How can one small protein cover a surface that mixes acidic loops, basic side chains, exposed backbone and greasy patches? That is the problem posed to a nanobody by this site on a type III secretion system SseB-like protein from Micrococcales.

Target, possibly a single domain: MEGTEIAADDAAFRSDSLASALEAQDTVAVALALRNDGVIVPLLDVEGPVQVRVFRRGDADKYMLLLFSSAATYVTMVPEESDHRVLKYDAATLLEFLQQNVGVLEAVWFDVAGPHAMQAAPEDVIAALELPRAE

Starting nanobody: QVQLVESGGGLVQPGGSLRLSCAASGFTIGNFYNYWVRQAPGKGPEWLSHMSPKTGDTKYTDSVKGRFTISRDNAKNTLYLQMNSLKPDDTAVYYCVAINIDYDSYIYWGQGTQVTVSS

Residues are numbered sequentially along each chain, not by an antibody scheme. All structures and effects on binding here come from calculation, not experiment.

At the start, the binder's CDR1 and CDR2 loops meet the target from Met77 to Glu81, its CDR3 runs alongside target Arg53 to Gly58, and its framework covers a patch around target Val112. Each candidate changes binder residues in the best design so far and is compared with that design.

Q: Binder Ser105 hydrogen-bonds to target Arg53 and the Arg56 backbone and touches Phe55, while Tyr106 lies against Arg56. What does Ser105Met + Tyr106Trp do?

A: The pair is predicted to diminish binding and is dropped. No reliable bound structure emerges. Lost hydrogen bonding or added bulk could be responsible.

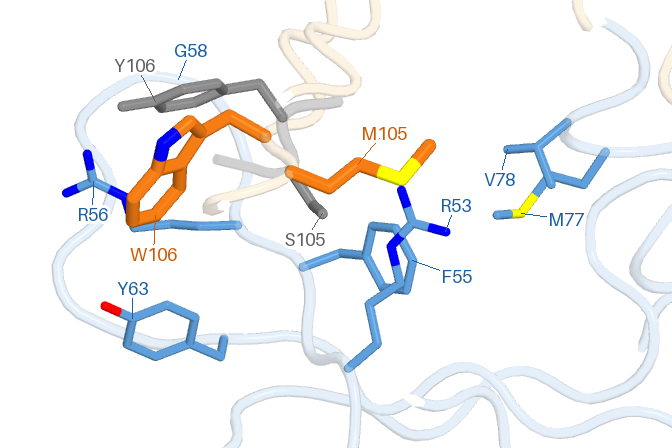
Ser105Met + Tyr106Trp near target Arg53, Phe55 and Arg56, with old side chains gray, new ones orange and target residues blue. Only one of the repeated predictions is pictured each time, with dashes for its possible hydrogen bonds; the text counts only contacts that most of the models share.

Q: What about Tyr106Arg alone, replacing the ring that rests on target Arg56?

A: This is predicted to be helpful and is carried forward. Arg106 still touches Arg56, hydrogen-bonds to the target's Gly58 backbone and forms a salt bridge with Asp59. These gains apparently outweigh having two positive charges close together.

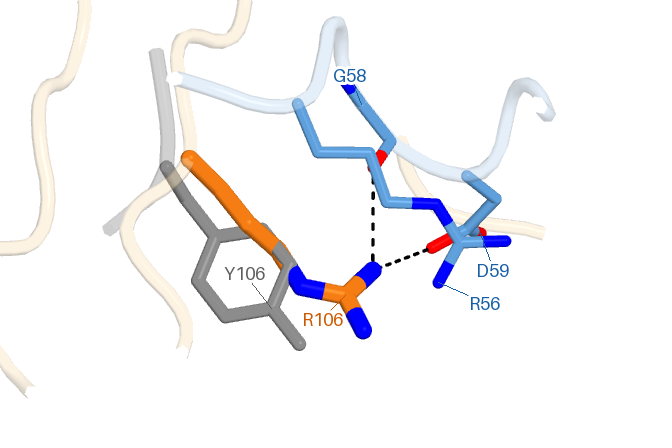
Tyr106Arg beside target Arg56, Gly58 and Asp59.

Q: Binder Ile107 touches target Phe55 and Met64 and pairs its backbone with Arg56 and Gly58. How does Ile107Leu fare?

A: It is predicted to be neutral, so isoleucine stays. Leucine keeps the backbone bonds and meets target Leu66 instead of Phe55, probably an even hydrophobic trade.

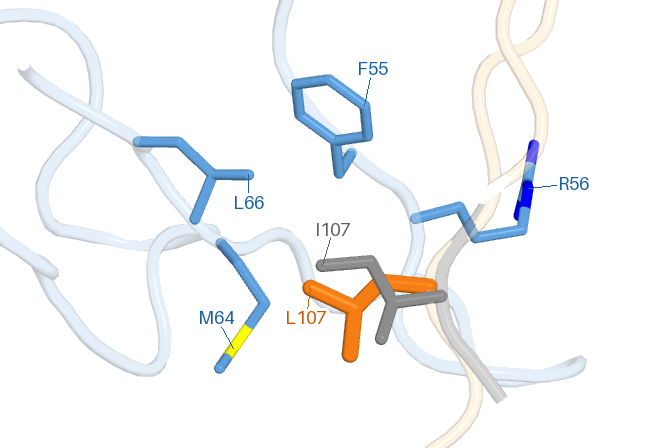
Ile107Leu among target Phe55, Met64 and Leu66.

Q: In CDR1, Tyr33 lies along target Val78 to Glu81, hydrogen-bonding to Glu81 and the backbone of both Glu80 and Glu81. What follows from Tyr33Phe?

A: It is predicted to be very harmful and is rejected. The model cannot place the binder with confidence. Only a hydroxyl is removed, which suggests that its hydrogen bonds anchor this loop.

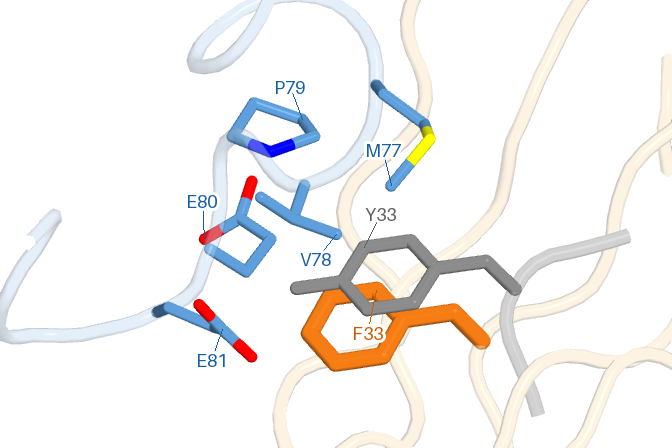
Tyr33Phe with target Val78, Pro79, Glu80 and Glu81.

Q: Binder Ser52 touches target Glu80, and Ser105 contacts Arg53, Phe55 and Arg56. What is the effect of Ser52Arg + Ser105Thr?

A: Predicted binding diminishes sharply, and both serines stay. The binding position becomes uncertain. Either site may lack room for a larger residue.

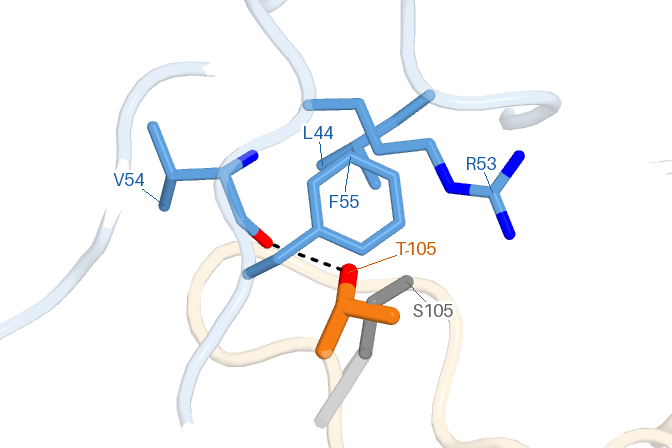
Ser105Thr near target Arg53, Val54 and Phe55.

Q: Binder Ile101 sits among target Arg53, Phe55, Val78 and Glu81. What happens with Ile101Leu?

A: The change is predicted to be strongly deleterious and is discarded. No dependable complex results. Leucine is just as greasy but branches farther from the backbone, so shape probably matters here.

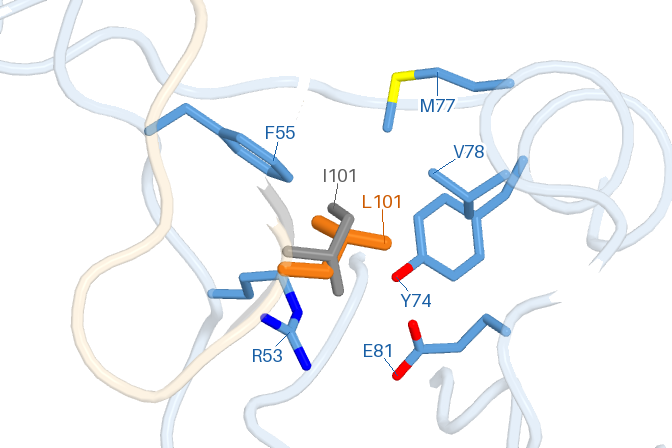
Ile101Leu amid target Arg53, Phe55, Val78 and Glu81.

Q: Binder Asp102 bonds to target Arg53 through its backbone, and Asp104 has no lasting target contact. What does Asp102Gly + Asp104Glu bring?

A: The pair is predicted to boost binding and joins the best design so far. Gly102 keeps the backbone bond, Glu104 forms a salt bridge with target Arg56, and binder Tyr35 now leans on Met77. Glutamate's longer reach is a plausible cause, though glycine may also help the loop bend.

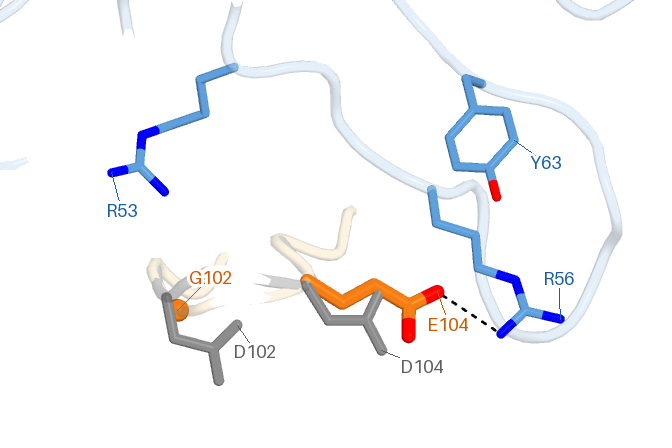
Asp102Gly + Asp104Glu near target Arg53 and Arg56.

Q: Binder Thr55 touches target Glu80 and hydrogen-bonds to it through backbone and side chain, while Ile101 sits between Phe55 and Val78. How does Thr55Asn + Ile101Leu compare?

A: It is predicted to be very harmful and is set aside. Asn55 keeps the hydrogen bonds but fits less closely, and Leu101 keeps isoleucine's neighbors. Binder Arg106 loses its salt bridge, and binder Asp57 nears the like-charged target Glu80, hinting at a shifted interface.

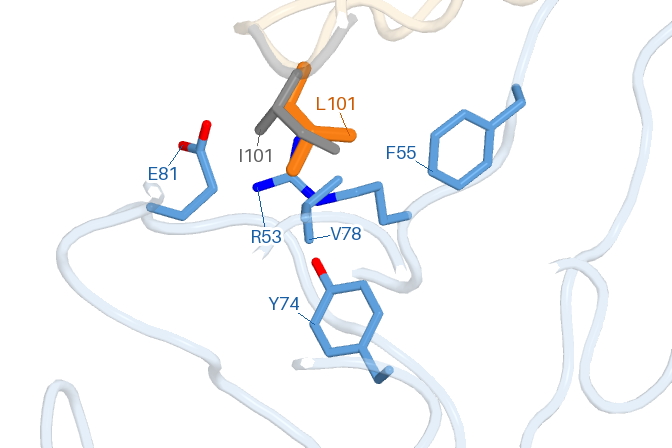
Ile101Leu with target Arg53, Phe55, Tyr74 and Val78.

Q: In CDR2, Lys54 lies against target Glu80 and bonds to it through the backbone. What does Lys54Pro do?

A: It is predicted to diminish binding greatly, so lysine remains. No trustworthy arrangement is found. Proline lacks both a backbone NH and a positive charge, either of which could suit a glutamate.

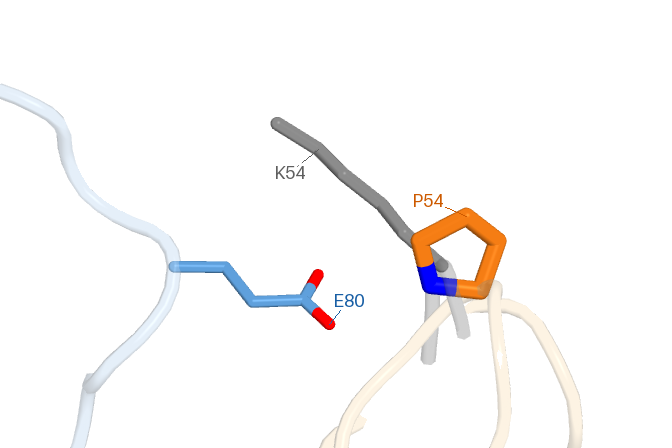
Lys54Pro next to target Glu80.

Q: And Lys54Ile, at that same contact with target Glu80?

A: This too is predicted to be highly deleterious and is dropped, with the docking again unresolved. Isoleucine has a backbone NH, so lysine's charge or flexibility probably counts as well.

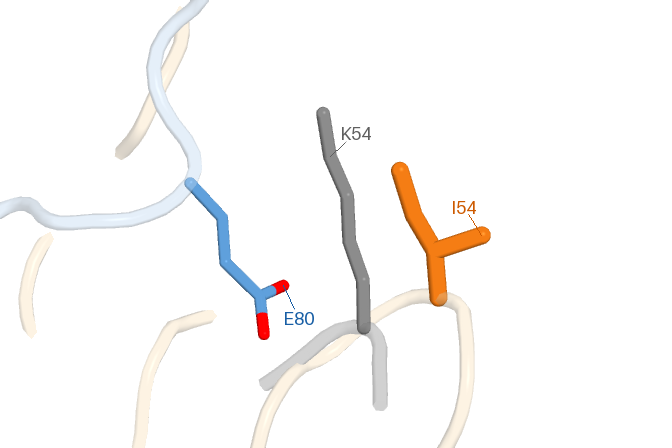
Lys54Ile next to target Glu80.

Q: Binder Tyr35 touches target Met77 and bonds to its backbone, while Asn100 only grazes Phe55. What comes of Tyr35Met + Asn100Arg?

A: Together they are predicted to be beneficial, and both are kept. Met35 settles against target Val112 and Ala113, and binder His50 now bonds to the Met77 backbone. Binder Trp47 gains contact with Gly114, and Pro53 with Glu80. Arg100 still only grazes Phe55. Flexible methionine may suit the greasy patch, but its contribution is not isolated.

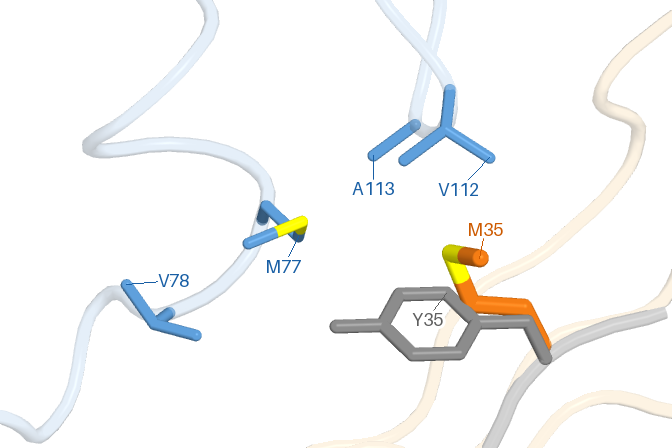
Tyr35Met near target Met77, Val112 and Ala113.

Q: Binder Met35 touches target Val112 and Ala113, and Arg106 bonds to Gly58 and Asp59. What about Met35Ile + Arg106Ala?

A: The combination is predicted to be very harmful and is not adopted. Ile35 reaches only Ala113, while Ala106 loses the hydrogen bond and salt bridge. Both side chains may be too short.

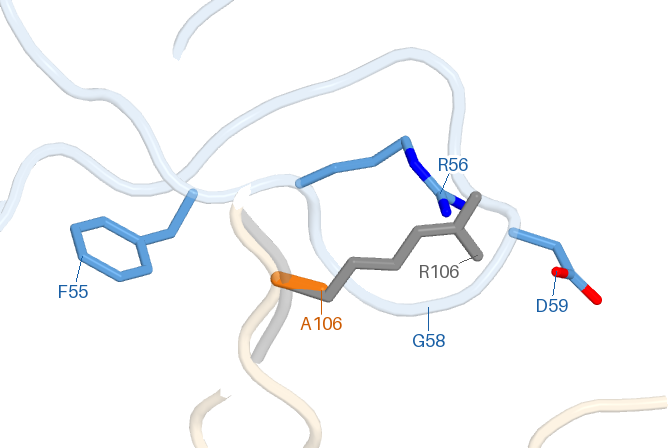
Arg106Ala near target Arg56, Gly58 and Asp59.

Q: Binder Glu104 pairs with target Arg56, and Ile107 rests on Phe55 and Met64. How does Glu104Arg + Ile107Val perform?

A: Binding is predicted to diminish steeply, and neither change is retained. The model settles on no clear complex. Charge reversal beside Arg56 probably repels, and valine offers less hydrophobic surface.

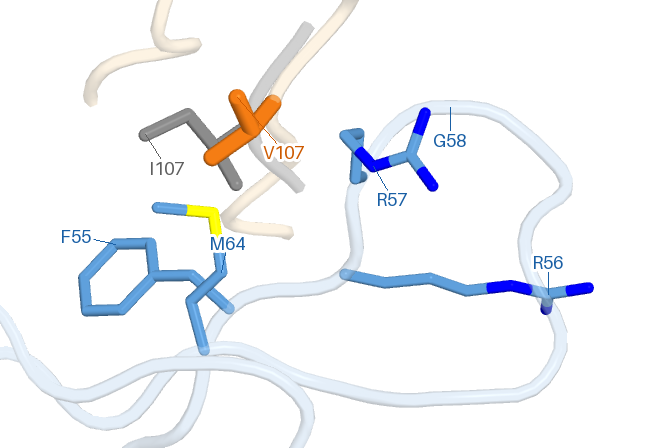
Ile107Val with target Phe55, Arg56 and Met64.

Q: Returning to Lys54, which touches target Glu80 and makes a backbone bond to it, what does Lys54Tyr do?

A: It is predicted to be severely deleterious and is rejected. Tyr54 hydrogen-bonds to target Glu81 but loses the backbone bond to Glu80, and binder Tyr33, Met35 and Trp47 each lose a contact. Like proline and isoleucine, tyrosine is uncharged and stiffer than lysine, which may explain all three results.

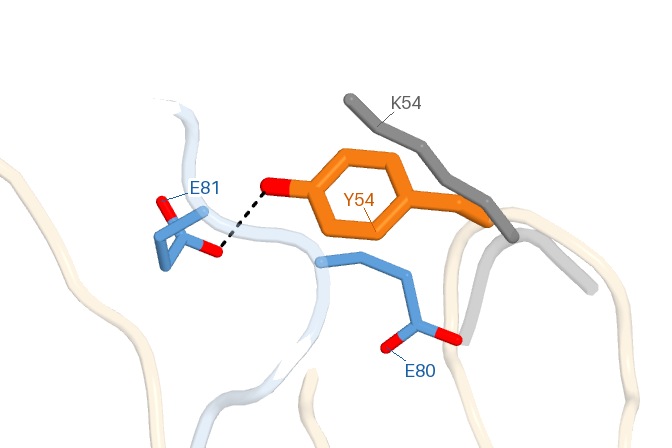
Lys54Tyr beside target Glu80 and Glu81.

Q: Binder Met35 meets target Val112 and Ala113, and Thr55 hydrogen-bonds to Glu80. What results from Met35Leu + Thr55Arg?

A: The pair is predicted to do great harm and is discarded. Its placement is unreliable. Arginine's attraction to Glu80 may not replace a short hydroxyl bond, or leucine may fit poorly.

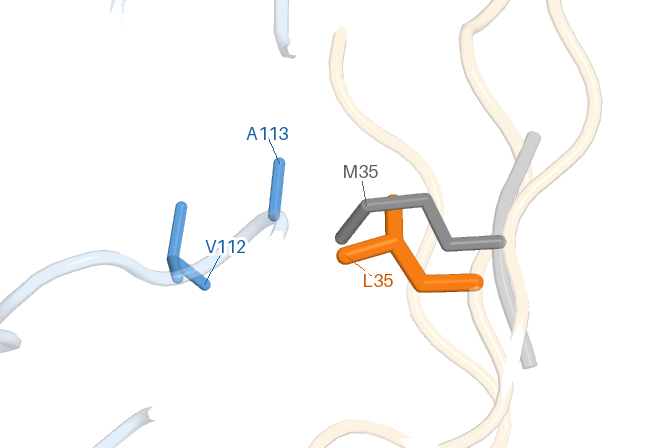
Met35Leu near target Val112 and Ala113.

Q: With Thr55 bonded to target Glu80, and Ile107 against Phe55 and Met64, what does Thr55Ile + Ile107Thr do?

A: This exchange is predicted to diminish binding drastically and is dropped. No convincing bound model forms. It removes a hydroxyl from a polar contact and adds one to a greasy contact, and either could be costly.

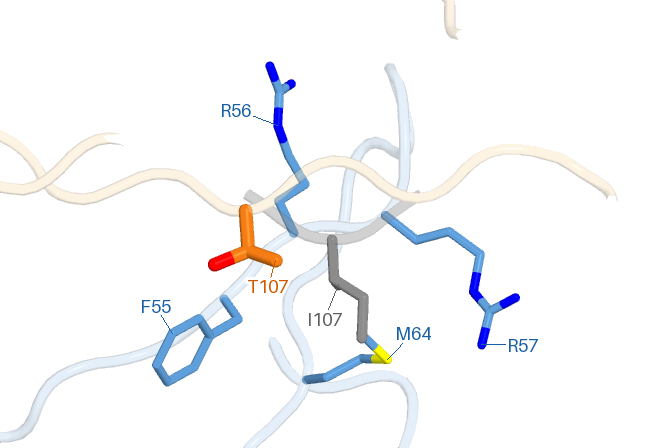
Ile107Thr with target Phe55, Arg56 and Met64.

Q: Binder Tyr33 bonds to target Glu80 and Glu81, and Glu104 to Arg56. How does Tyr33Trp + Glu104Gln fare?

A: It is predicted to be very deleterious, so the best design so far stands. The interface is left undefined. Tryptophan, like phenylalanine, lacks the hydroxyl, and glutamine cannot form a salt bridge, so both may contribute.

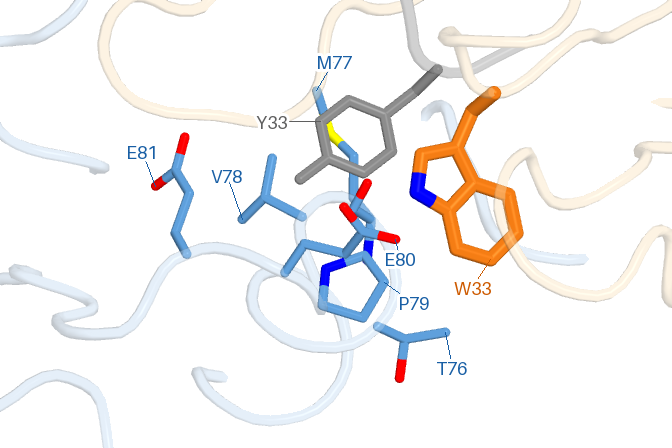
Tyr33Trp along target Val78, Pro79, Glu80 and Glu81.

Q: Binder Pro53 touches target Glu80, and Tyr108 lies over Gly58. What is the effect of Pro53Gly + Tyr108Gly?

A: These changes are predicted to be highly harmful and are left out. The binder has no well-defined position. Glycines remove contact surface and probably loosen both loops.

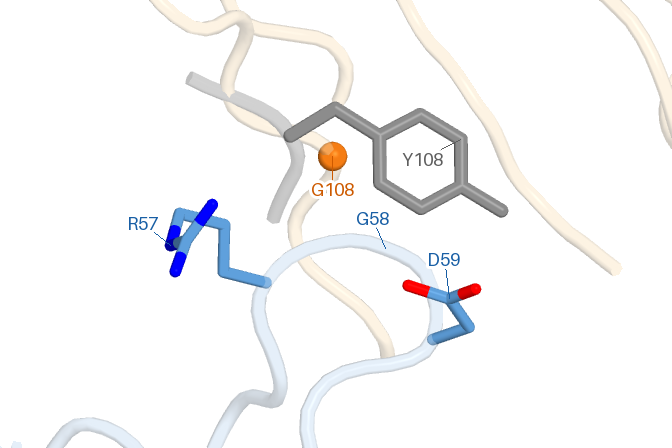
Tyr108Gly near target Arg57, Gly58 and Asp59.

The best design overall carries Tyr35Met + Asn100Arg + Asp102Gly + Asp104Glu + Tyr106Arg. It is predicted to bind far better than the starting nanobody, with a confidently modelled interface.

Final nanobody: QVQLVESGGGLVQPGGSLRLSCAASGFTIGNFYNMWVRQAPGKGPEWLSHMSPKTGDTKYTDSVKGRFTISRDNAKNTLYLQMNSLKPDDTAVYYCVAIRIGYESRIYWGQGTQVTVSS

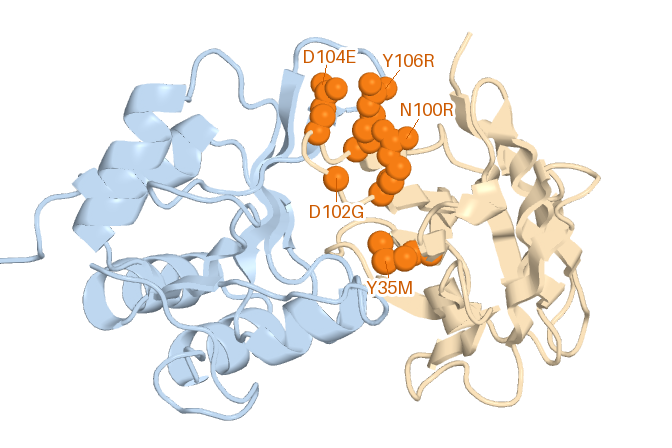
The whole final complex, with the target pale blue, the binder pale orange and side chains that differ from the start as orange spheres.

At the target's acidic Glu80 and Glu81, the predictions favor hydrogen-bond donors and a flexible positive residue: binder Tyr33 with its hydroxyl, Lys54 and probably Thr55. Along target Arg53 to Asp59, they favor backbone pairing through binder positions 105 and 107, and long, complementary charges, with Arg106 facing Asp59 and probably Glu104 facing Arg56.

The hydrophobic contacts differ in tolerance. Binder position 101, between target Phe55 and Val78, prefers isoleucine to leucine, while 107 accepts either. Methionine at 35 appears to suit target Val112 and Ala113, though it is only assessed alongside another change.

The predictions argue against removing the Tyr33 hydroxyl or putting stiff, uncharged residues at 54. Less certainly, since the evidence comes from paired changes, they disfavor enlarging Ser52 or Ser105, losing the acid at 104, shrinking residues 106 to 108, and replacing Pro53 with glycine.